A minibinder for the fluoride channel FluC

The target was FluC from Arsenicicoccus, a fluoride-specific ion channel. Its site was a mostly helical surface, where small glycines and alanines lay among larger hydrophobic side chains, beside a patch of serines, an arginine and a tryptophan.

Here is the target sequence: MRLVDTLCLAVGAGLGSMVRYAVALRAPSREDLPRGAVATTAVNVTASLLIGMMLHWFVTGGLAQPLYALVGMGFAGSLGSWSPLAVGCAELVHRREWTLLATYLGGNVLGGVLAATLGWAVAGAA

And here is the starting binder, 63 residues long: MEEVVEKGEEFIPEKLEEGPSDFEYFLLAMIDGLIEIIANPNSSPETREMAADIIIRIMEYLN

The predicted pose of the binder on its target:
């Protein structure tokens, strides 16, 4: 990997982290869910959509590698809240709320897969 | 009185400020984001390796 790709990845990661934090501050809470669960779900679905789009454009030659490192790998990669998802799931296990656990985990995983697929499809239609 | 009162020597230590600069805040944000990239199931092994290397270099700088 080139130095410019590394710098783009790092900058994108920082920006994604800042956006993720901003979303966490503004997202509504739900008392039946772990703290920040709505924010986590929102950013995971959004990041997956972006990753799908960026990946399609990158592999079809429509996106330069430094730009993919910045937006696809860095920004979208760091925007997703997989660590907070794991913490929230552990909290639900601790509370023995198995139905909520299945819904939260399944929703994020399936939502992410569907969003990434949609993003890939949208990029192909553009 | 001498102008040596510049206390300049004491103000020079301001370059050793304890609080993080804007640059250092962004470096911490980068580390946070790079950790999430490593945790992200969509990240390739190569991307995770790059992220880990960058984290190590930032931590060496901040230390």
């Amino acid at each position: 990997m080139r130095l410019v790709d590394t710098l783009c990845l790092a900058v994108g990661a920082g920006l994604g982290s800042m956006v993720r934090y901003a979303v966490a501050l503004r997202a509504p809470s739900r008392e039946d869910l772990p703290r920040g669960a709505v924010a986590t779900t929102a950013v995971n679905v959004t990041a997956s959509l972006l990753i799908g789009m960026m990946l399609h454009w990158f592999v079809t030659g429509g996106l330069a590698q430094p730009l993919y490192a910045l937006v696809g790998m860095g920004f979208a990669g760091s925007l997703g809240s997989w660590s907070p998802l794991a913490v929230g799931c552990a909290e639900l296990v601790h509370r023995r709320e198995w139905t909520l656990l299945a819904t939260y985990l399944g929703g994020n995983v399936l939502g992410g897969v569907l969003a990434a697929t949609l993003g890939w499809a949208v990029a192909g239609a553009a | 009185m001498e102008e040596v009162v510049e206390k300049g020597e004491e103000f020079i230590p301001e370059k050793l400020e304890e609080g993080p600069s804007d640059f250092e805040y962004f470096l911490l944000a980068m580390i946070d984001g790079l950790i999430e990239i490593i945790a992200n199931p969509n990240s390739s092994p190569e991307t995770r390796e790059m992220a880990a290397d960058i984290i190590i270099r930032i931590m060496e700088y901040l230390n």

The binder's second helix ran across the site from Phe26 to Ile37, with its Asp32 forming a salt bridge to target Arg20 and a hydrogen bond to target Ser17. The following loop met target Trp82, and the third helix added mostly hydrophobic contacts. All structures and binding outcomes here were computed, not measured. Each mutant was made from, and compared with, the best design so far, which I'll call the template.

The first mutant carried two swaps, E36Q and T47I. Binder Glu36 had rested against target Arg20, Ser78 and Ser83, hydrogen bonding to Ser83 and to the backbone of Trp82 and Ser83, while Thr47 in the third helix touched target Met73. The pair was predicted to diminish binding. No reliable pose emerged. Losing the negative charge beside Arg20 may have mattered, but the two swaps could not be separated.

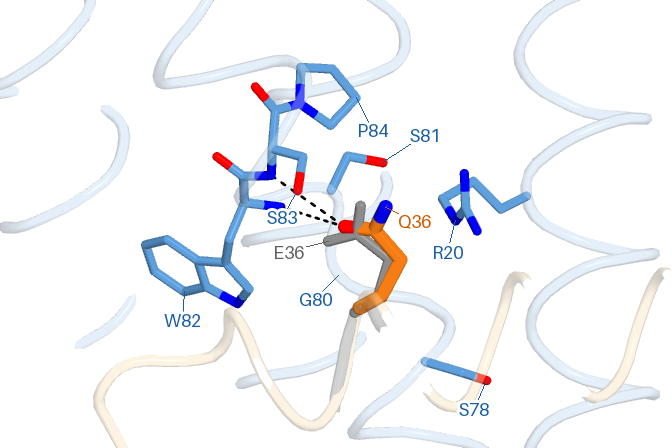
E36Q near target Arg20, Trp82 and Ser83, with the old side chain gray, the new one orange and target residues blue. Here and below, any dashes link polar atoms that lie close in one sampled model; some don't hold up in repeat predictions, and the text doesn't count them.

Next came G33M, E36S and A39M, all in the second helix. Besides Glu36, these replaced Gly33, which grazed target Ala13, Ser17, Arg20 and Ser78, and Ala39, which brushed target Trp82 and Ser83. By the model, this mutant was far less likely to bind. It could not be placed with confidence, perhaps because methionine needed room that glycine had not, or because serine lacked the glutamate's reach and charge.

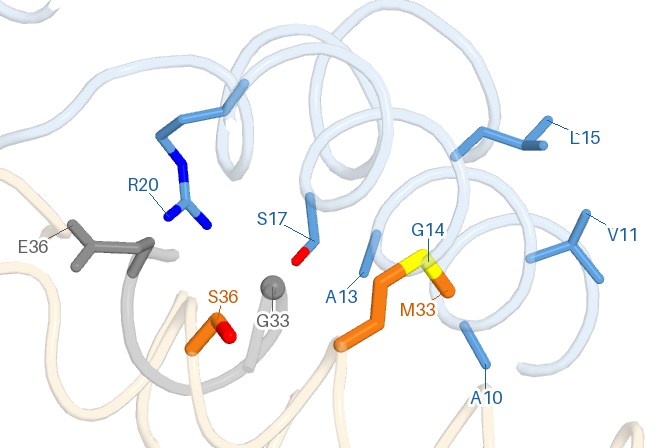
E36S and G33M laid onto the template's pose, near target Ala13, Ser17 and Arg20.

A29L enlarged a second-helix alanine that only skimmed target Ala13, Gly14, Ser17 and Met18. The swap was predicted to be neutral and was not kept. Leucine reached target Met18 and Tyr21, binder Asp32 gained a hydrogen bond to that tyrosine, and binder Met30 met target Val11. Lost packing against target Ser17 and Met1 may have offset those gains.

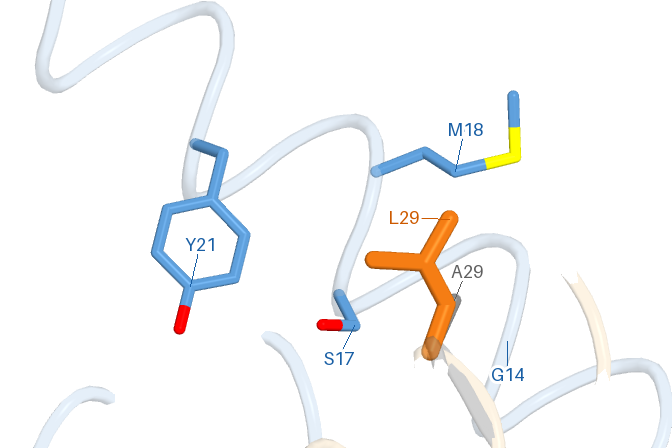
A29L beside target Gly14, Ser17, Met18 and Tyr21.

The next mutant combined F26V, E36R, A39K and M50L. Along with the glutamate and alanine we have met, it replaced binder Phe26, which covered target Val11, Gly14 and Met18, and binder Met50, which lay against target Met1, Thr6 and Leu9. It was predicted to destabilize the complex greatly, and its pose was uncertain. New positive charge near target Arg20 and the missing aromatic ring were both plausible causes.

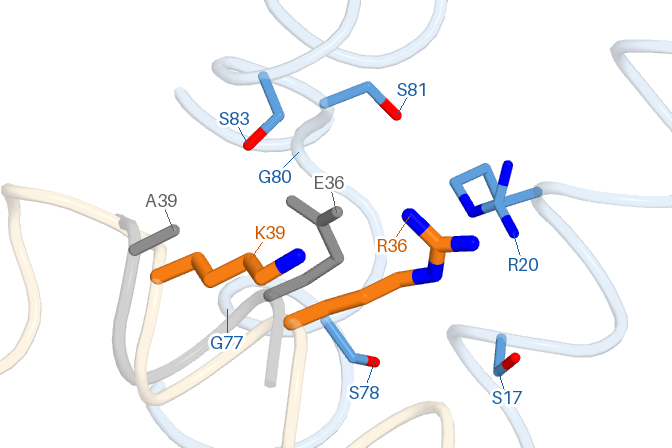
E36R and A39K near target Arg20, Ser78 and Ser83.

I37E changed a second-helix isoleucine nestled against target Ala13, Gly74, Gly77 and Ser78. This was predicted to be strongly deleterious, with no dependable pose. Those small target residues probably formed a surface suited to a hydrophobic side chain, where a carboxylate would shed its water without finding a countercharge.

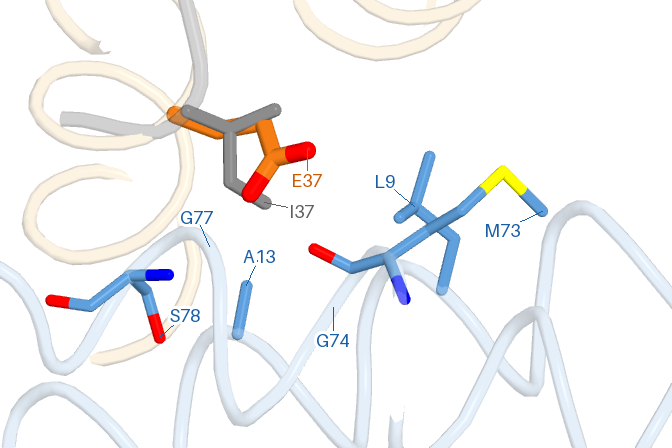
I37E among target Ala13, Gly74, Gly77 and Ser78.

Then A29L returned alongside E36Y, replacing the lightly touching alanine and the glutamate that hydrogen bonded to target Trp82 and Ser83. The pair was predicted to boost binding and became the template. Leu29 again met target Met18 and Tyr21, and binder Asp32 again bonded to Tyr21. Tyr36 gave up the glutamate's hydrogen bonds but lay against target Arg20, Ser78, Ser81 and Pro84. Since A29L alone had been neutral, the tyrosine probably made the difference, its broad ring suiting the arginine and proline.

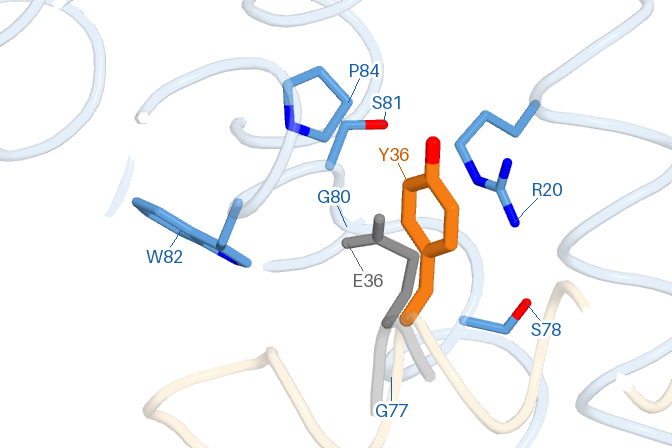
E36Y beside target Arg20, Ser78, Ser81 and Pro84.

Y36N then exchanged that ring, with its contacts from target Arg20 to Pro84, for a small amide. The model made this mutant much less likely to bind and gave it no trustworthy pose. Asparagine presumably offered neither the surface of tyrosine nor the reach and charge of glutamate.

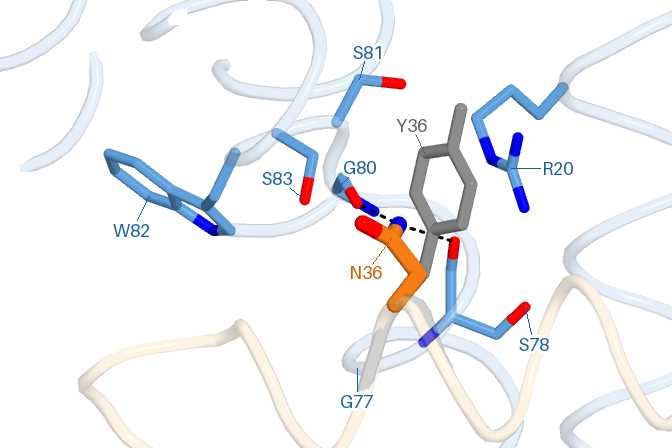
Y36N near target Arg20, Ser78 and Ser81.

P13A, Y25F and A51S put a swap in each helix. Binder Pro13 and Tyr25 had no lasting contact with the target, and Ala51 only brushed target Leu9. Together they were predicted to be beneficial, and all were carried forward. Contacts stayed as they were and did not explain the gain. Removing a proline may have steadied the first helix, although that swap was never tested alone.

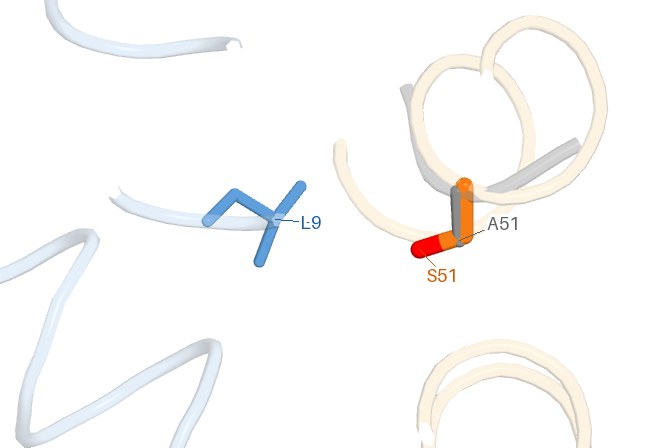
A51S beside target Leu9.

V5P replaced a first-helix valine that made no consistent target contact. Predicted binding was essentially unchanged, so the template stood. Proline did not engage the target either, and it may have been tolerated because it sat near the start of the helix.

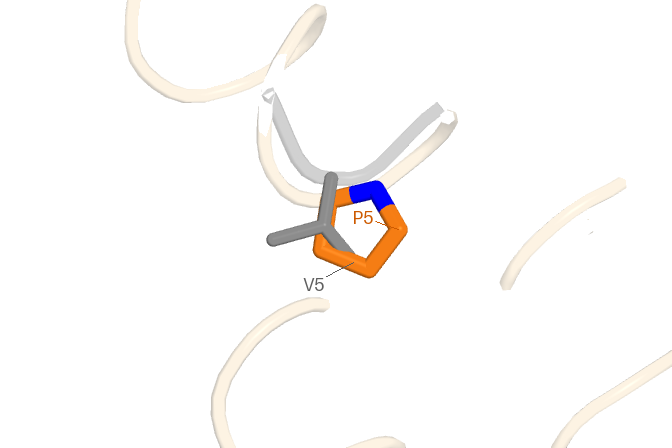
V5P, with no target residue close enough to draw.

E2H changed a glutamate near the binder's amino terminus, also off the interface. It was predicted to stabilize the complex and was kept. Histidine found no steady partner on the target, so the contacts offered no explanation.

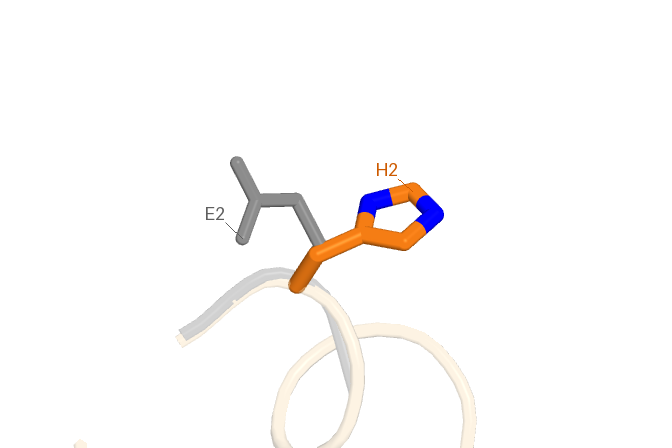
E2H, with no target residue within drawing range.

Back in the second helix, G33N added a side chain where glycine had lightly touched target Ala13, Ser17, Arg20 and Ser78. The swap was predicted to diminish binding sharply. No convincing pose was found, as with the earlier mutant containing G33M. The likely reason was that the helix passed too close to the target here to fit a larger residue.

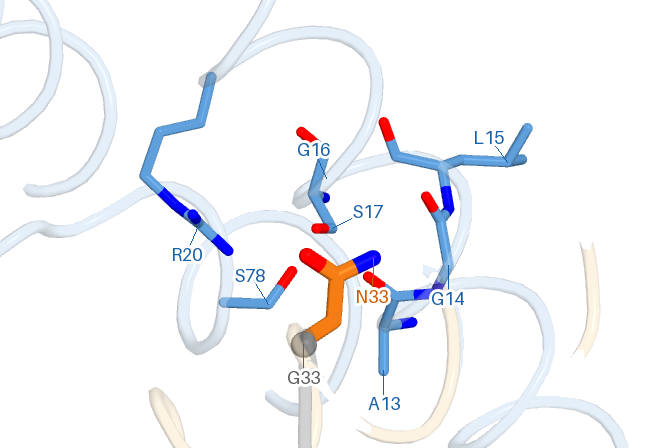
G33N laid onto the template's pose, near target Ala13, Ser17, Arg20 and Ser78.

F26Y and N40H came together. In this template, binder Phe26 rested on target Gly14, Leu15 and Met18, while Asn40, in the loop, hydrogen bonded to the backbone of target Gly77 and leaned on Trp82. The pair was predicted to be highly deleterious, leaving the pose unresolved. A hydroxyl may have been unwelcome on the hydrophobic patch, or histidine may have broken the backbone hydrogen bond.

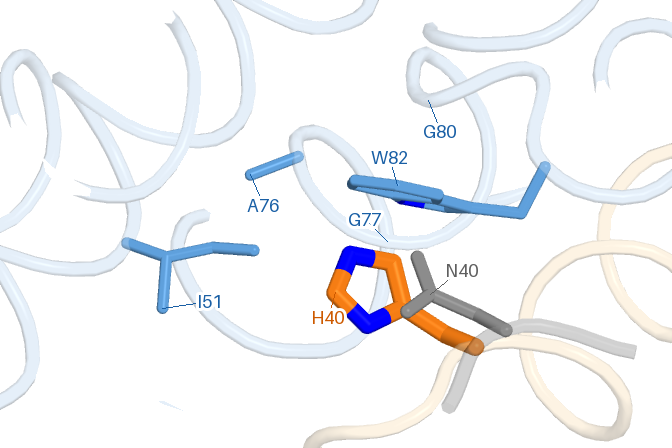
N40H near target Ala76, Gly77 and Trp82.

V4T and V5P altered neighboring first-helix valines, neither in steady contact with the target. The mutant was about as likely to bind as the template, by the model, and was set aside. The new residues also stayed off the interface, consistent with the result for V5P alone.

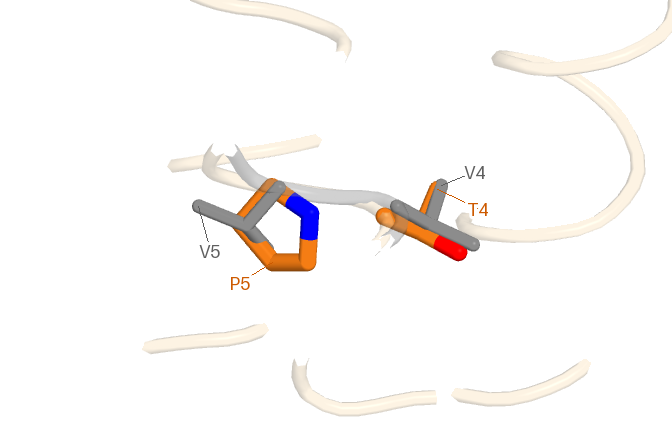
V4T and V5P, with no target residue near enough to show.

F26I and L34K replaced the ring over target Gly14, Leu15 and Met18, and a second-helix leucine touching target Ala13. They were predicted to destabilize the complex severely. The binder had no reliable placement. Isoleucine may have covered the patch poorly, and lysine may have brought charge into a nonpolar contact.

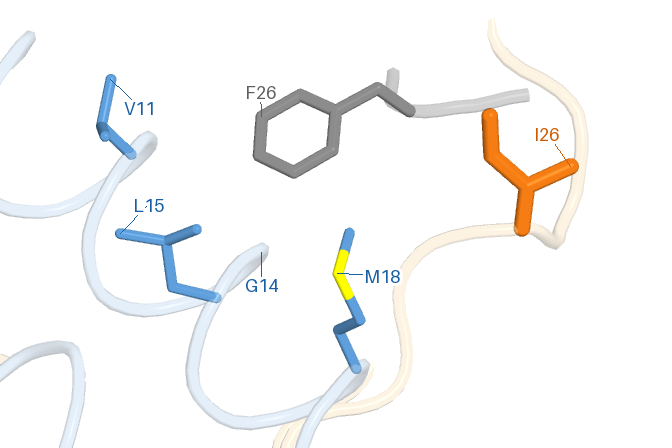
F26I laid onto the template's pose, near target Val11, Gly14, Leu15 and Met18.

Another mutant combined E18G, L29A, Y36E and R48K. Binder Glu18 and Arg48 had no regular target partners, whereas Leu29 touched target Met18 and Tyr21, and Tyr36 covered the patch around target Arg20 and Pro84. The combination was predicted to diminish binding. Glu36 recovered its original hydrogen bonds, but Ala29 made only glancing contact and binder Asp32 lost target Tyr21. Reduced packing was a plausible cause, though glycine could also have loosened the first helix.

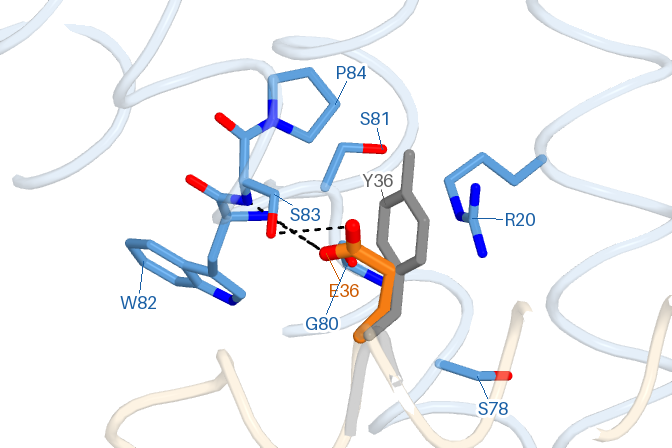
Y36E near target Arg20, Trp82, Ser83 and Pro84.

V4T, E17A, R48K and I58L changed positions in the first and third helices, none with a persistent target contact. This mutant was predicted to boost binding and became the template. The new side chains stayed off the interface, while binder Asn40 gained a hydrogen bond to target Trp82 and binder Asp32 lost its bond to target Tyr21. The binder may have settled a little differently, but no single swap could take the credit.

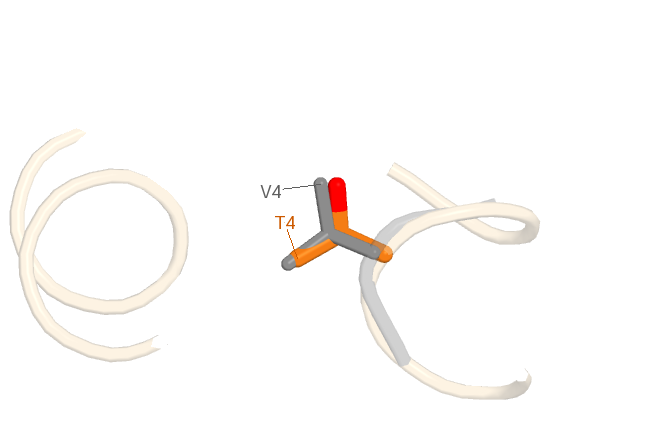
V4T, with no target residue close enough to appear.

That mutant was the best overall, with a confidently predicted interface, and by the model it was far more likely to bind than the starting design. It carried E2H, V4T, P13A, E17A, Y25F, A29L, E36Y, R48K, A51S and I58L.

Here is its sequence: MHETVEKGEEFIAEKLAEGPSDFEFFLLLMIDGLIYIIANPNSSPETKEMSADIIIRLMEYLN

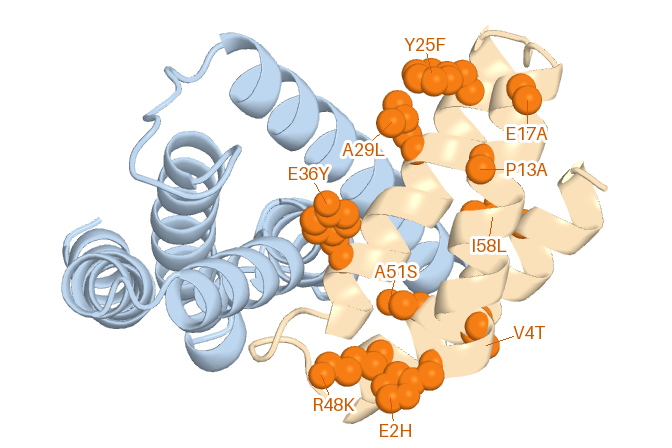
The whole final complex, with the target pale blue, the binder pale orange and side chains that differ from the start as orange spheres.

So what did this target want from a binder? The predictions favored a largely hydrophobic face on the second helix: Phe26 over target Gly14, Leu15 and Met18, a tiny Gly33 where space seemed tight, Ile37 against target Ala13, Gly74 and Gly77, and an aromatic Tyr36 against target Arg20 and Pro84. Binder Leu29, Met30 and Leu34 filled out that face, and Pro41, Thr47, Met50 and Ile54 extended the packing. Binder Asp32 supplied a charged partner for target Arg20, and Asn40 an amide for target Gly77 and Trp82. The case for Phe26 and most of these supporting residues rested on modelled contacts or combined swaps.

The predictions argued most clearly against a larger residue at binder position 33, a negative charge at 37 and a short amide at 36. Less certainly, they disfavored replacing Phe26 or Asn40, or adding positive charge along the contact face. They also favored some swaps away from the interface, for reasons the contacts left open.